Mutating a minibinder against the copper chaperone PCu(A)C

The target is the copper chaperone PCu(A)C from Ignavibacteria.

Target sequence: MKKLILVLFTAGLVFSQTANKTQLSINDPWIRPAAQGANSAFFFQLENKGDKADTLIAVKFAHSEVVELHETFKKENDMMGMRAVKFVAVPAKGTVVFKPRDLHIMLIGLTKDVKIGDSYELKLVFKKAGEIKTKTVVRDMPKMK

Starting binder sequence: SIEEEYEEILEEVEKHSPKIAKLLKKARKELEKYKGTPLVKKVKNKFLAIAEVMKDYGDVDLKKKLVKLGEKLAKQ

The two are predicted to dock like this:
């Protein structure tokens, strides 16, 4: 079958991309539930097992109007602020945690209800590794009120 | 006027985020399109979503203006 021969010629390109992507792991991904029209957030642990740094530059989600990378920061008087960031660095042999009240992905203007028990595909876009897909569950966060 | 209020708010939102300003323009157009239908509630929710982002950026006054504007536009 000539499909096998074609796969062999493109396997070099695909293998290189796969090797880069398998050095980045998206662990424990989840989305906060929210109604259509509201905002939600996407959380995960991002592990870089490789010996070269990368950069998260975007996240894609099919069911929100806008996706922004956000960070939370402490002000001088113990107050918390939020701001959009254009990218998040992922050090070689490092882990970056996206969690409530910290780094997070803001899903702005949901185009449908996002309910506990649902699952969605999100795409993380890295400067070097390209797009990595992750299957993400909708769940509530642990009781931290 | 409501249109002058909208244009002033849009300019303030754009200073924070051009992406969200584009969303506000879309929501404004959708209110006209869905006027008098149940879908107006869903578009009003977009104004509330934008308002919460402005609060997150620390602009509480703009959040309040957006909530009020959404209410005014939904009632037309």
């Amino acid at each position: 079958m000539k499909k096998l021969i074609l796969v062999l010629f493109t396997a070099g390109l695909v293998f290189s991309q796969t090797a880069n992507k398998t050095q980045l792991s998206i662990n424990d991904p989840w989305i906060r539930p929210a109604a259509q029209g509201a905002n939600s957030a996407f959380f995960f642990q991002l592990e870089n097992k490789g010996d070269k740094a990368d950069t998260l530059i975007a996240v894609k989600f099919a069911h929100s109007e806008v996706v922004e990378l956000h960070e939370t920061f402490k002000k001088e008087n113990d107050m918390m602020g939020m701001r959009a960031v254009k990218f998040v660095a992922v050090p070689a042999k490092g882990t970056v945690v996206f969690k409530p009240r910290d780094l997070h992905i803001m899903l702005i203007g949901l185009t449908k209800d996002v309910k506990i028990g649902d699952s969605y595909e999100l795409k993380l876009v890295f400067k070097k590794a390209g797009e990595i897909k992750t299957k993400t569950v909708v769940r509530d966060m642990p009781k931290m009120k | 006027s409501i249109e002058e209020e909208y244009e002033e708010i849009l300019e303030e939102v754009e200073k924070h985020s051009p992406k969200i300003a584009k969303l506000l323009k879309k929501a404004r157009k959708e209110l006209e399109k869905y006027k008098g239908t149940p879908l107006v509630k869903k578009v009003k929710n977009k104004f509330l979503a934008i308002a919460e982002v402005m609060k997150d950026y620390g602009d509480v006054d703009l959040k309040k203006k957006l909530v009020k504007l959404g209410e005014k536009l939904a009632k037309q």

Every structure and outcome here is a computed prediction, not a laboratory measurement.

The model suggests that K44I with K63S leaves affinity for the target higher than before. Neither binder position, in helices 3 and 4 respectively, holds a steady target contact before or after. The binder's E52 gains a hydrogen bond to target N39, so the benefit may be indirect. Both mutations enter the working design.

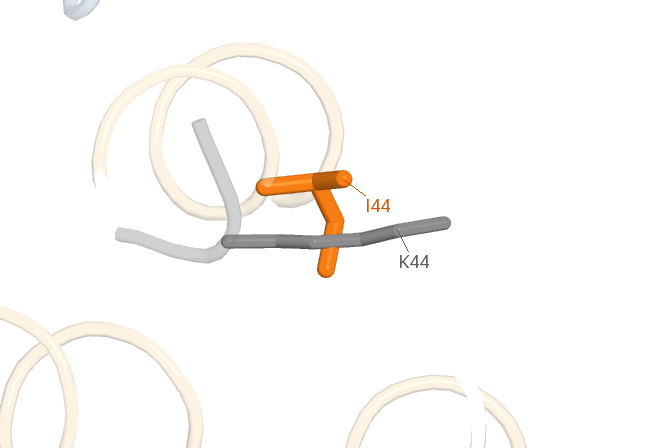
K44I is shown with no target residue near enough to draw; in close-ups, old side chains are gray, new ones orange and target residues blue. The close-ups each come from a single predicted structure, whose polar contacts are dashed; the discussion ignores those that don't recur across predictions.

S17W with V53E is expected to lower affinity sharply, and the variant is dropped. The binder's loop residue S17 grazes target E68, while V53 in helix 3 rests against target I108. Once they are mutated, the binder cannot be placed reliably. A charge beside that hydrophobic isoleucine is a plausible cost, though the bulky tryptophan could also interfere.

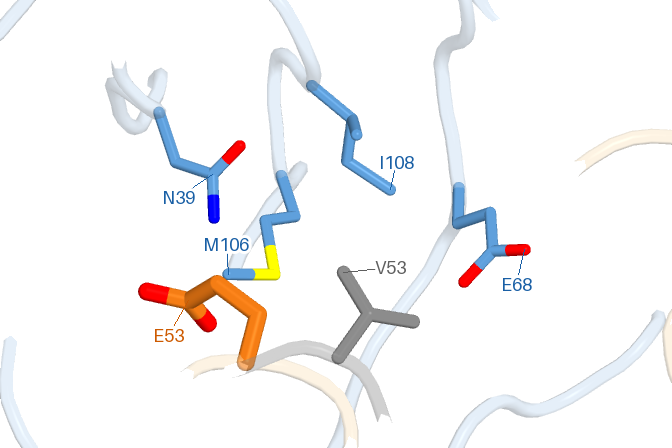
V53E is overlaid on the working design's pose, near target N39, E68, M106 and I108.

Should P38K and A49S be made, recognition of the target is predicted to deteriorate, so neither stays. In binder helix 3, P38 has no lasting target contact, whereas A49 lies against target A38 and makes a backbone hydrogen bond to target N39. The variant's placement is uncertain. Serine may suit this close approach poorly, or losing proline may alter the helix.

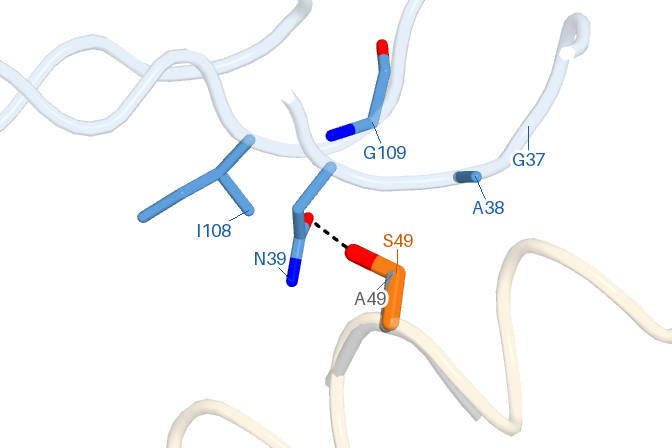
A49S is shown with target G37, A38, N39, I108 and G109.

In the L23A, V53E and Y57F variant, modelled recognition is far poorer than in the working design, which stands. Beforehand, L23 in binder helix 2 touches target E65, V53 meets target I108, and Y57 in helix 3 hydrogen-bonds to target E68 and touches target A84. No dependable arrangement remains, and the three mutations' effects cannot be separated.

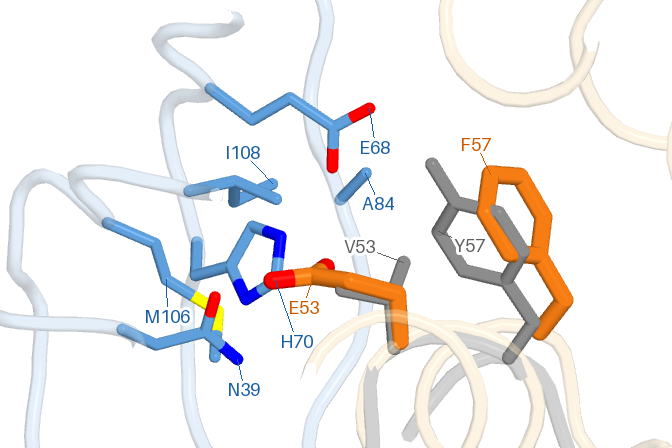
Y57F and V53E are overlaid on the working design's pose, near target E68, H70, A84 and I108.

The S17E and K46R variant is set against the working design, and its predicted binding is far inferior, so it is discarded. The original K46, in binder helix 3, touches target G37 and forms a salt bridge with target E65. The variant finds no convincing pose. Arginine preserves the charge, which makes repulsion between the new E17 and target E68 a reasonable suspect.

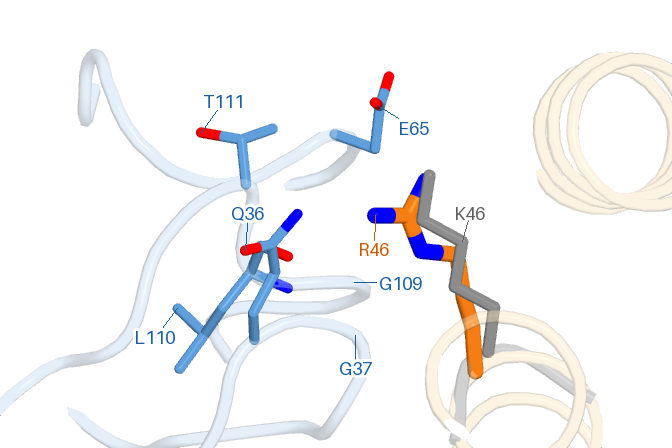
K46R is overlaid on the working design's pose, near target Q36, G37 and E65.

The model suggests that K42R with V53S leaves affinity lower than before, and neither is kept. In binder helix 3, K42 originally hydrogen-bonds to target Q36, but the variant's contacts are too uncertain to read. Serine is smaller and more polar than valine, so it probably covers target I108 less well.

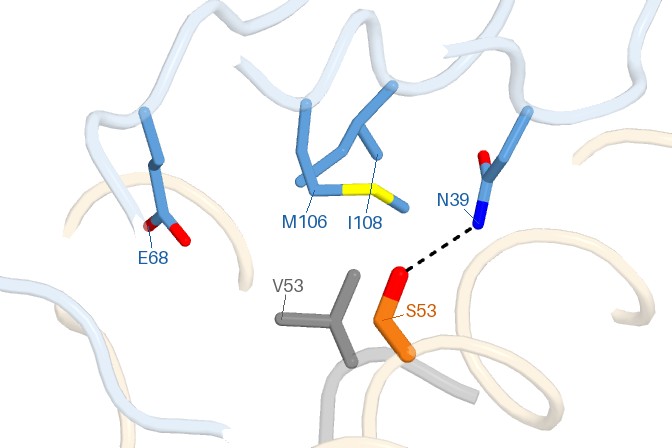
V53S is shown with target N39, E68, M106 and I108.

L23G with D56Y is expected to lower affinity greatly, leaving the working design unchanged. The binder's L23 leans on target E65, and D56 in helix 3 on target M82; the variant has no reliable placement. Glycine removes a packing side chain and tends to destabilize helices, while tyrosine may be awkwardly large.

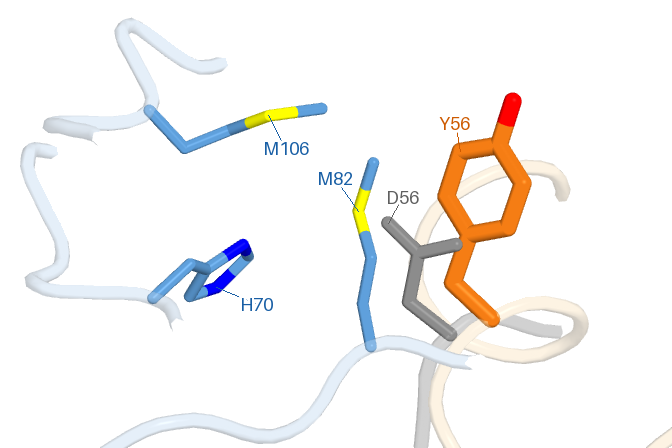
D56Y is shown with target H70, M82 and M106.

Should K42T, E52T and V53W be made, predicted recognition deteriorates, so these helix 3 mutations are left behind. The binder's T42 touches target Q36 without the old hydrogen bond, and T52 only brushes target N39, to which E52 bonds. W53 trades packing against target I108 for a hydrogen bond to target E68, which the binder's Y57 loses. The new bond apparently does not repay these losses.

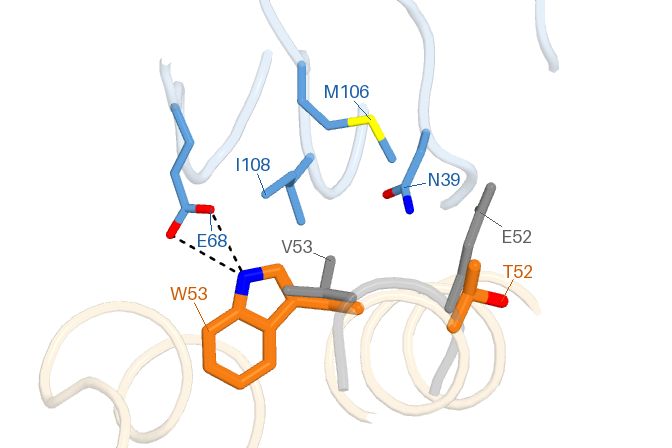
V53W and E52T are shown with target N39, E68, M106 and I108.

In the I20L and Y57F variant, computed recognition is greatly improved over the working design. In binder helix 2, L20 retains isoleucine's contacts with target V66 and I108. Lacking a hydroxyl, F57 gives up the hydrogen bond to target E68, but its ring now lies against target H70, M82 and R83 as well as A84.

Elsewhere, the binder's K19 gains a hydrogen bond to the backbone of target V67, L23 reaches target V66, and K46 adds packing against target E65, while binder K42 and N45 lose their bonds to target Q36. This suggests a small shift toward a snugger fit, although neither mutation can be credited alone. Both are carried forward. Y57F also appears in the earlier variant with L23A and V53E, a reminder that a combination's result is no verdict on each member.

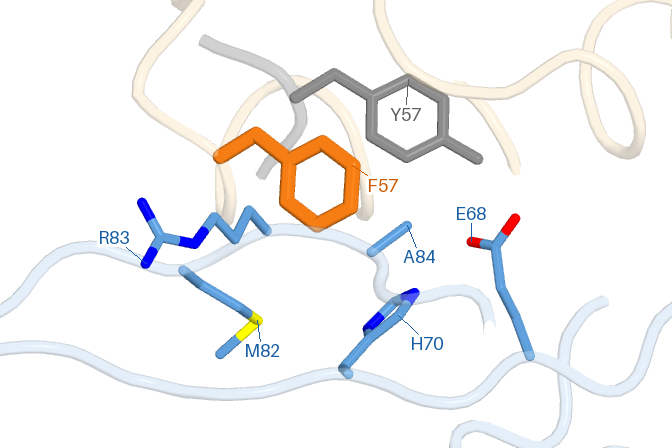
Y57F is shown with target E68, H70, M82, R83 and A84.

The K19I, N45S and K46D variant is compared with the new working design, and its modelled binding is far inferior. It has no trustworthy pose and is dropped. Isoleucine at binder position 19, in helix 2, cannot supply a side-chain hydrogen bond to target V67, and D46 puts a negative charge where lysine pairs with target E65. The binder's N45, in helix 3, only skims target G37, so it may matter less.

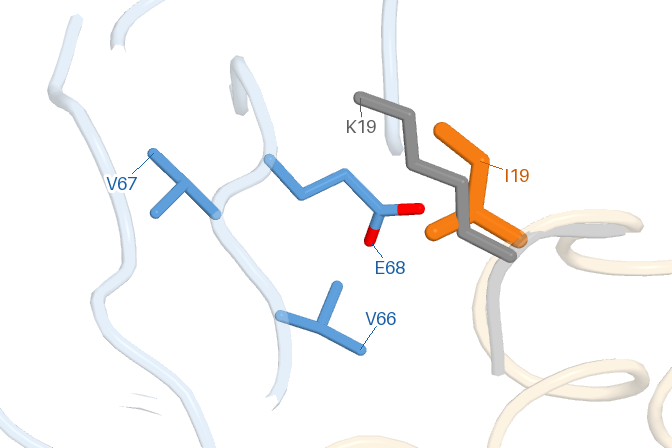
K19I is overlaid on the working design's pose, near target V66, V67 and E68.

The model suggests that K19F with N45H leaves affinity much lower than before, and the pair is set aside. The binder's H45 grazes target G37 just as asparagine does. F19, however, only brushes target V66 and E68, losing lysine's packing and its bond to the target V67 backbone. That loss is the likelier explanation.

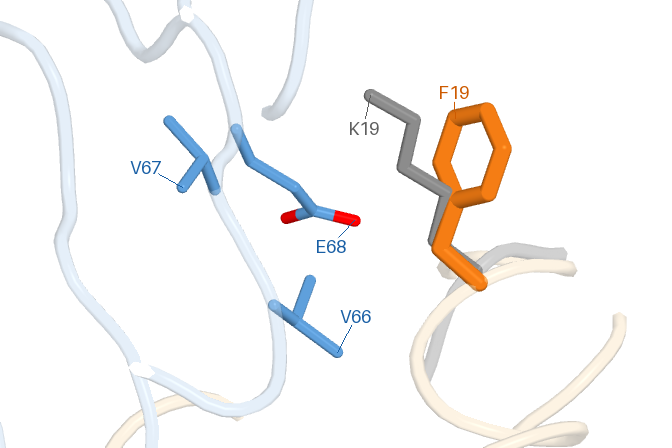
K19F is shown with target V66, V67 and E68.

Together, K42R, V53I and F57Y are expected to lower affinity steeply, so none is retained. Binder position 42 still hardly meets target Q36, and I53 touches target M106 as well as I108. Y57 hydrogen-bonds to target E68 and H70 but leaves target A84. These contacts do not readily explain so large a drop, and they show that extra hydrogen bonds guarantee nothing.

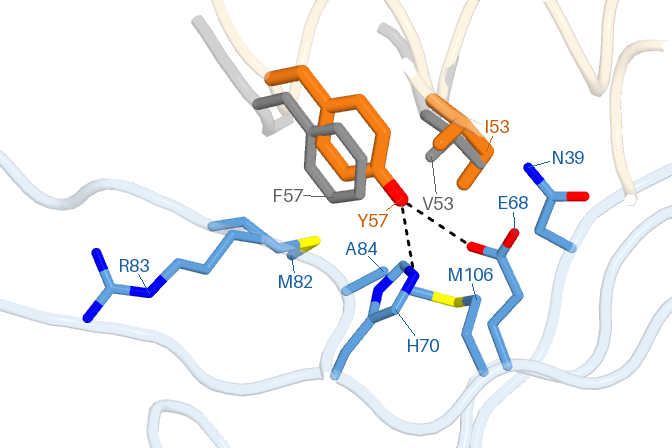
F57Y and V53I are shown with target E68, H70, M82, R83, A84 and M106.

Should H16R, K46E and F57R be made, recognition is predicted to deteriorate severely, and the working design stays. H16, in binder helix 1, has only a glancing contact with target A84 to lose. The variant cannot be placed with confidence, but E46 would presumably repel target E65, and R57 removes the ring that covers target H70, M82, R83 and A84.

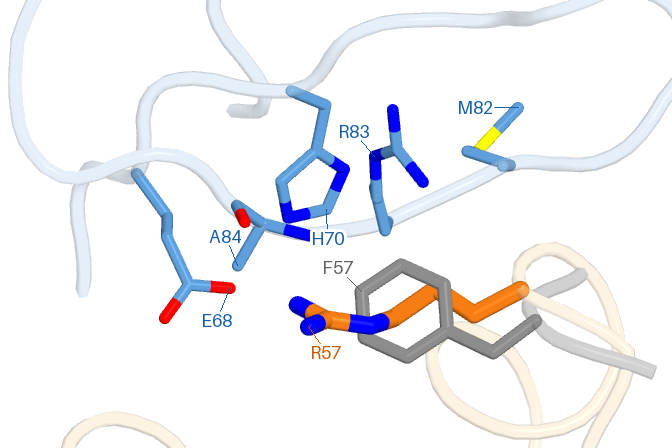
F57R is overlaid on the working design's pose, near target E68, H70, M82, R83 and A84.

In the L20M and D56R variant, predicted recognition is far poorer than in the working design, so both are discarded. The binder's M20 still meets target V66 and I108. R56 keeps contact with target M82, adds a backbone hydrogen bond to it and reaches target M106, but brings positive charge near target R32. Repulsion may outweigh the gains, though a cost from the more flexible M20 cannot be excluded.

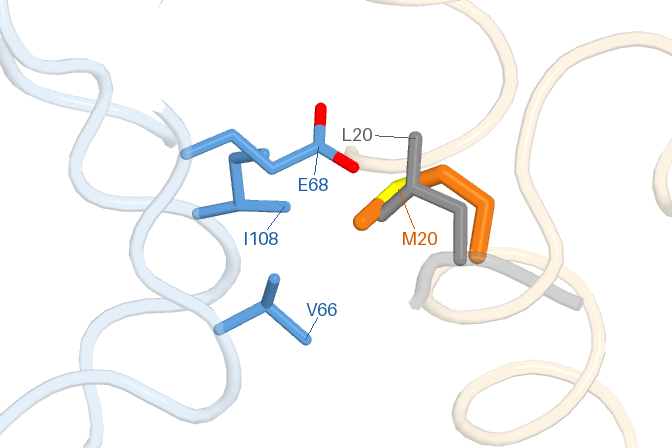
L20M is shown with target V66, E68 and I108.

The S17E and K26N variant is set against the working design, and its computed binding is far inferior, so it is not adopted. By now the binder's S17 hydrogen-bonds to target E68, and K26 in helix 2 forms a salt bridge with target E65. The variant has no clear pose. Adding negative charge and removing positive charge probably both suit this acidic patch badly.

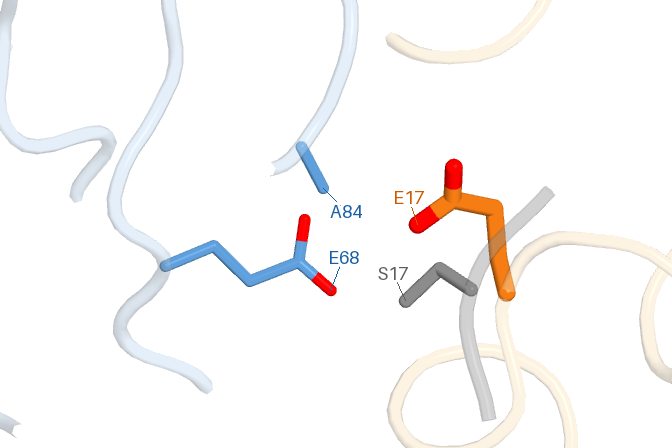
S17E is shown with target E68 and A84.

The model suggests that S1G, K42E and D56M leave affinity higher than before, and all three join the working design. With either residue, the binder's terminal position 1 makes no steady contact and position 42 merely grazes target Q36. M56 touches both target M82 and M106, where aspartate reaches only M82. Like arginine it extends the packing, but without placing a charge near target R32. This is a plausible source of the gain, although no variant isolates it.

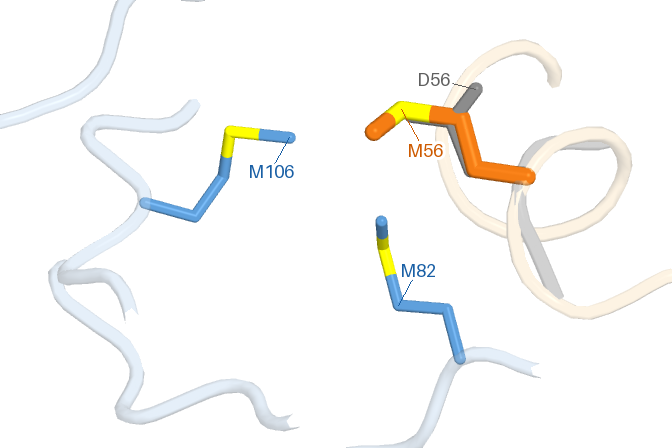
D56M is shown with target M82 and M106.

The best design overall carries S1G, I20L, K42E, K44I, D56M, Y57F and K63S. It is predicted to bind far better than the starting binder, with a confidently modelled interface.

Final binder sequence: GIEEEYEEILEEVEKHSPKLAKLLKKARKELEKYKGTPLVKEVINKFLAIAEVMKMFGDVDLSKKLVKLGEKLAKQ

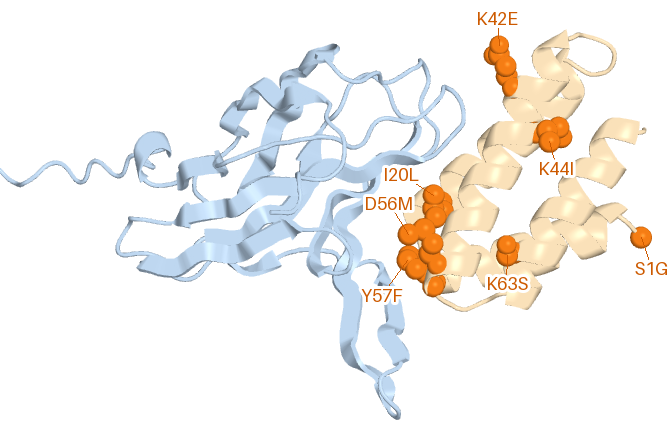
The final complex shows the target in pale blue and the binder in pale orange, with side chains that differ from the start as orange spheres.

Against this target, the predictions favor a hydrophobic face on binder helices 2 and 3. Leucines at 20 and 23 cover target V66, and L20 and V53 share target I108. Methionine at 56 meets target M82 and M106, while phenylalanine at 57 spans target H70, M82, R83 and A84. Around this face, they favor binder lysines at 26 and 46 for target E65, lysine at 19 for the target V67 backbone, serine at 17 for target E68, and A49 and E52 for target N39.

Because the mutations come in groups, what to avoid is an inference. The predictions disfavor acidic residues at binder positions 17 and 46, hydrophobic replacements for K19, shrinking L23, and arginine at 56 or 57. Every variant that replaces the binder's V53 fares worse, even with isoleucine, so valine remains the favored choice there.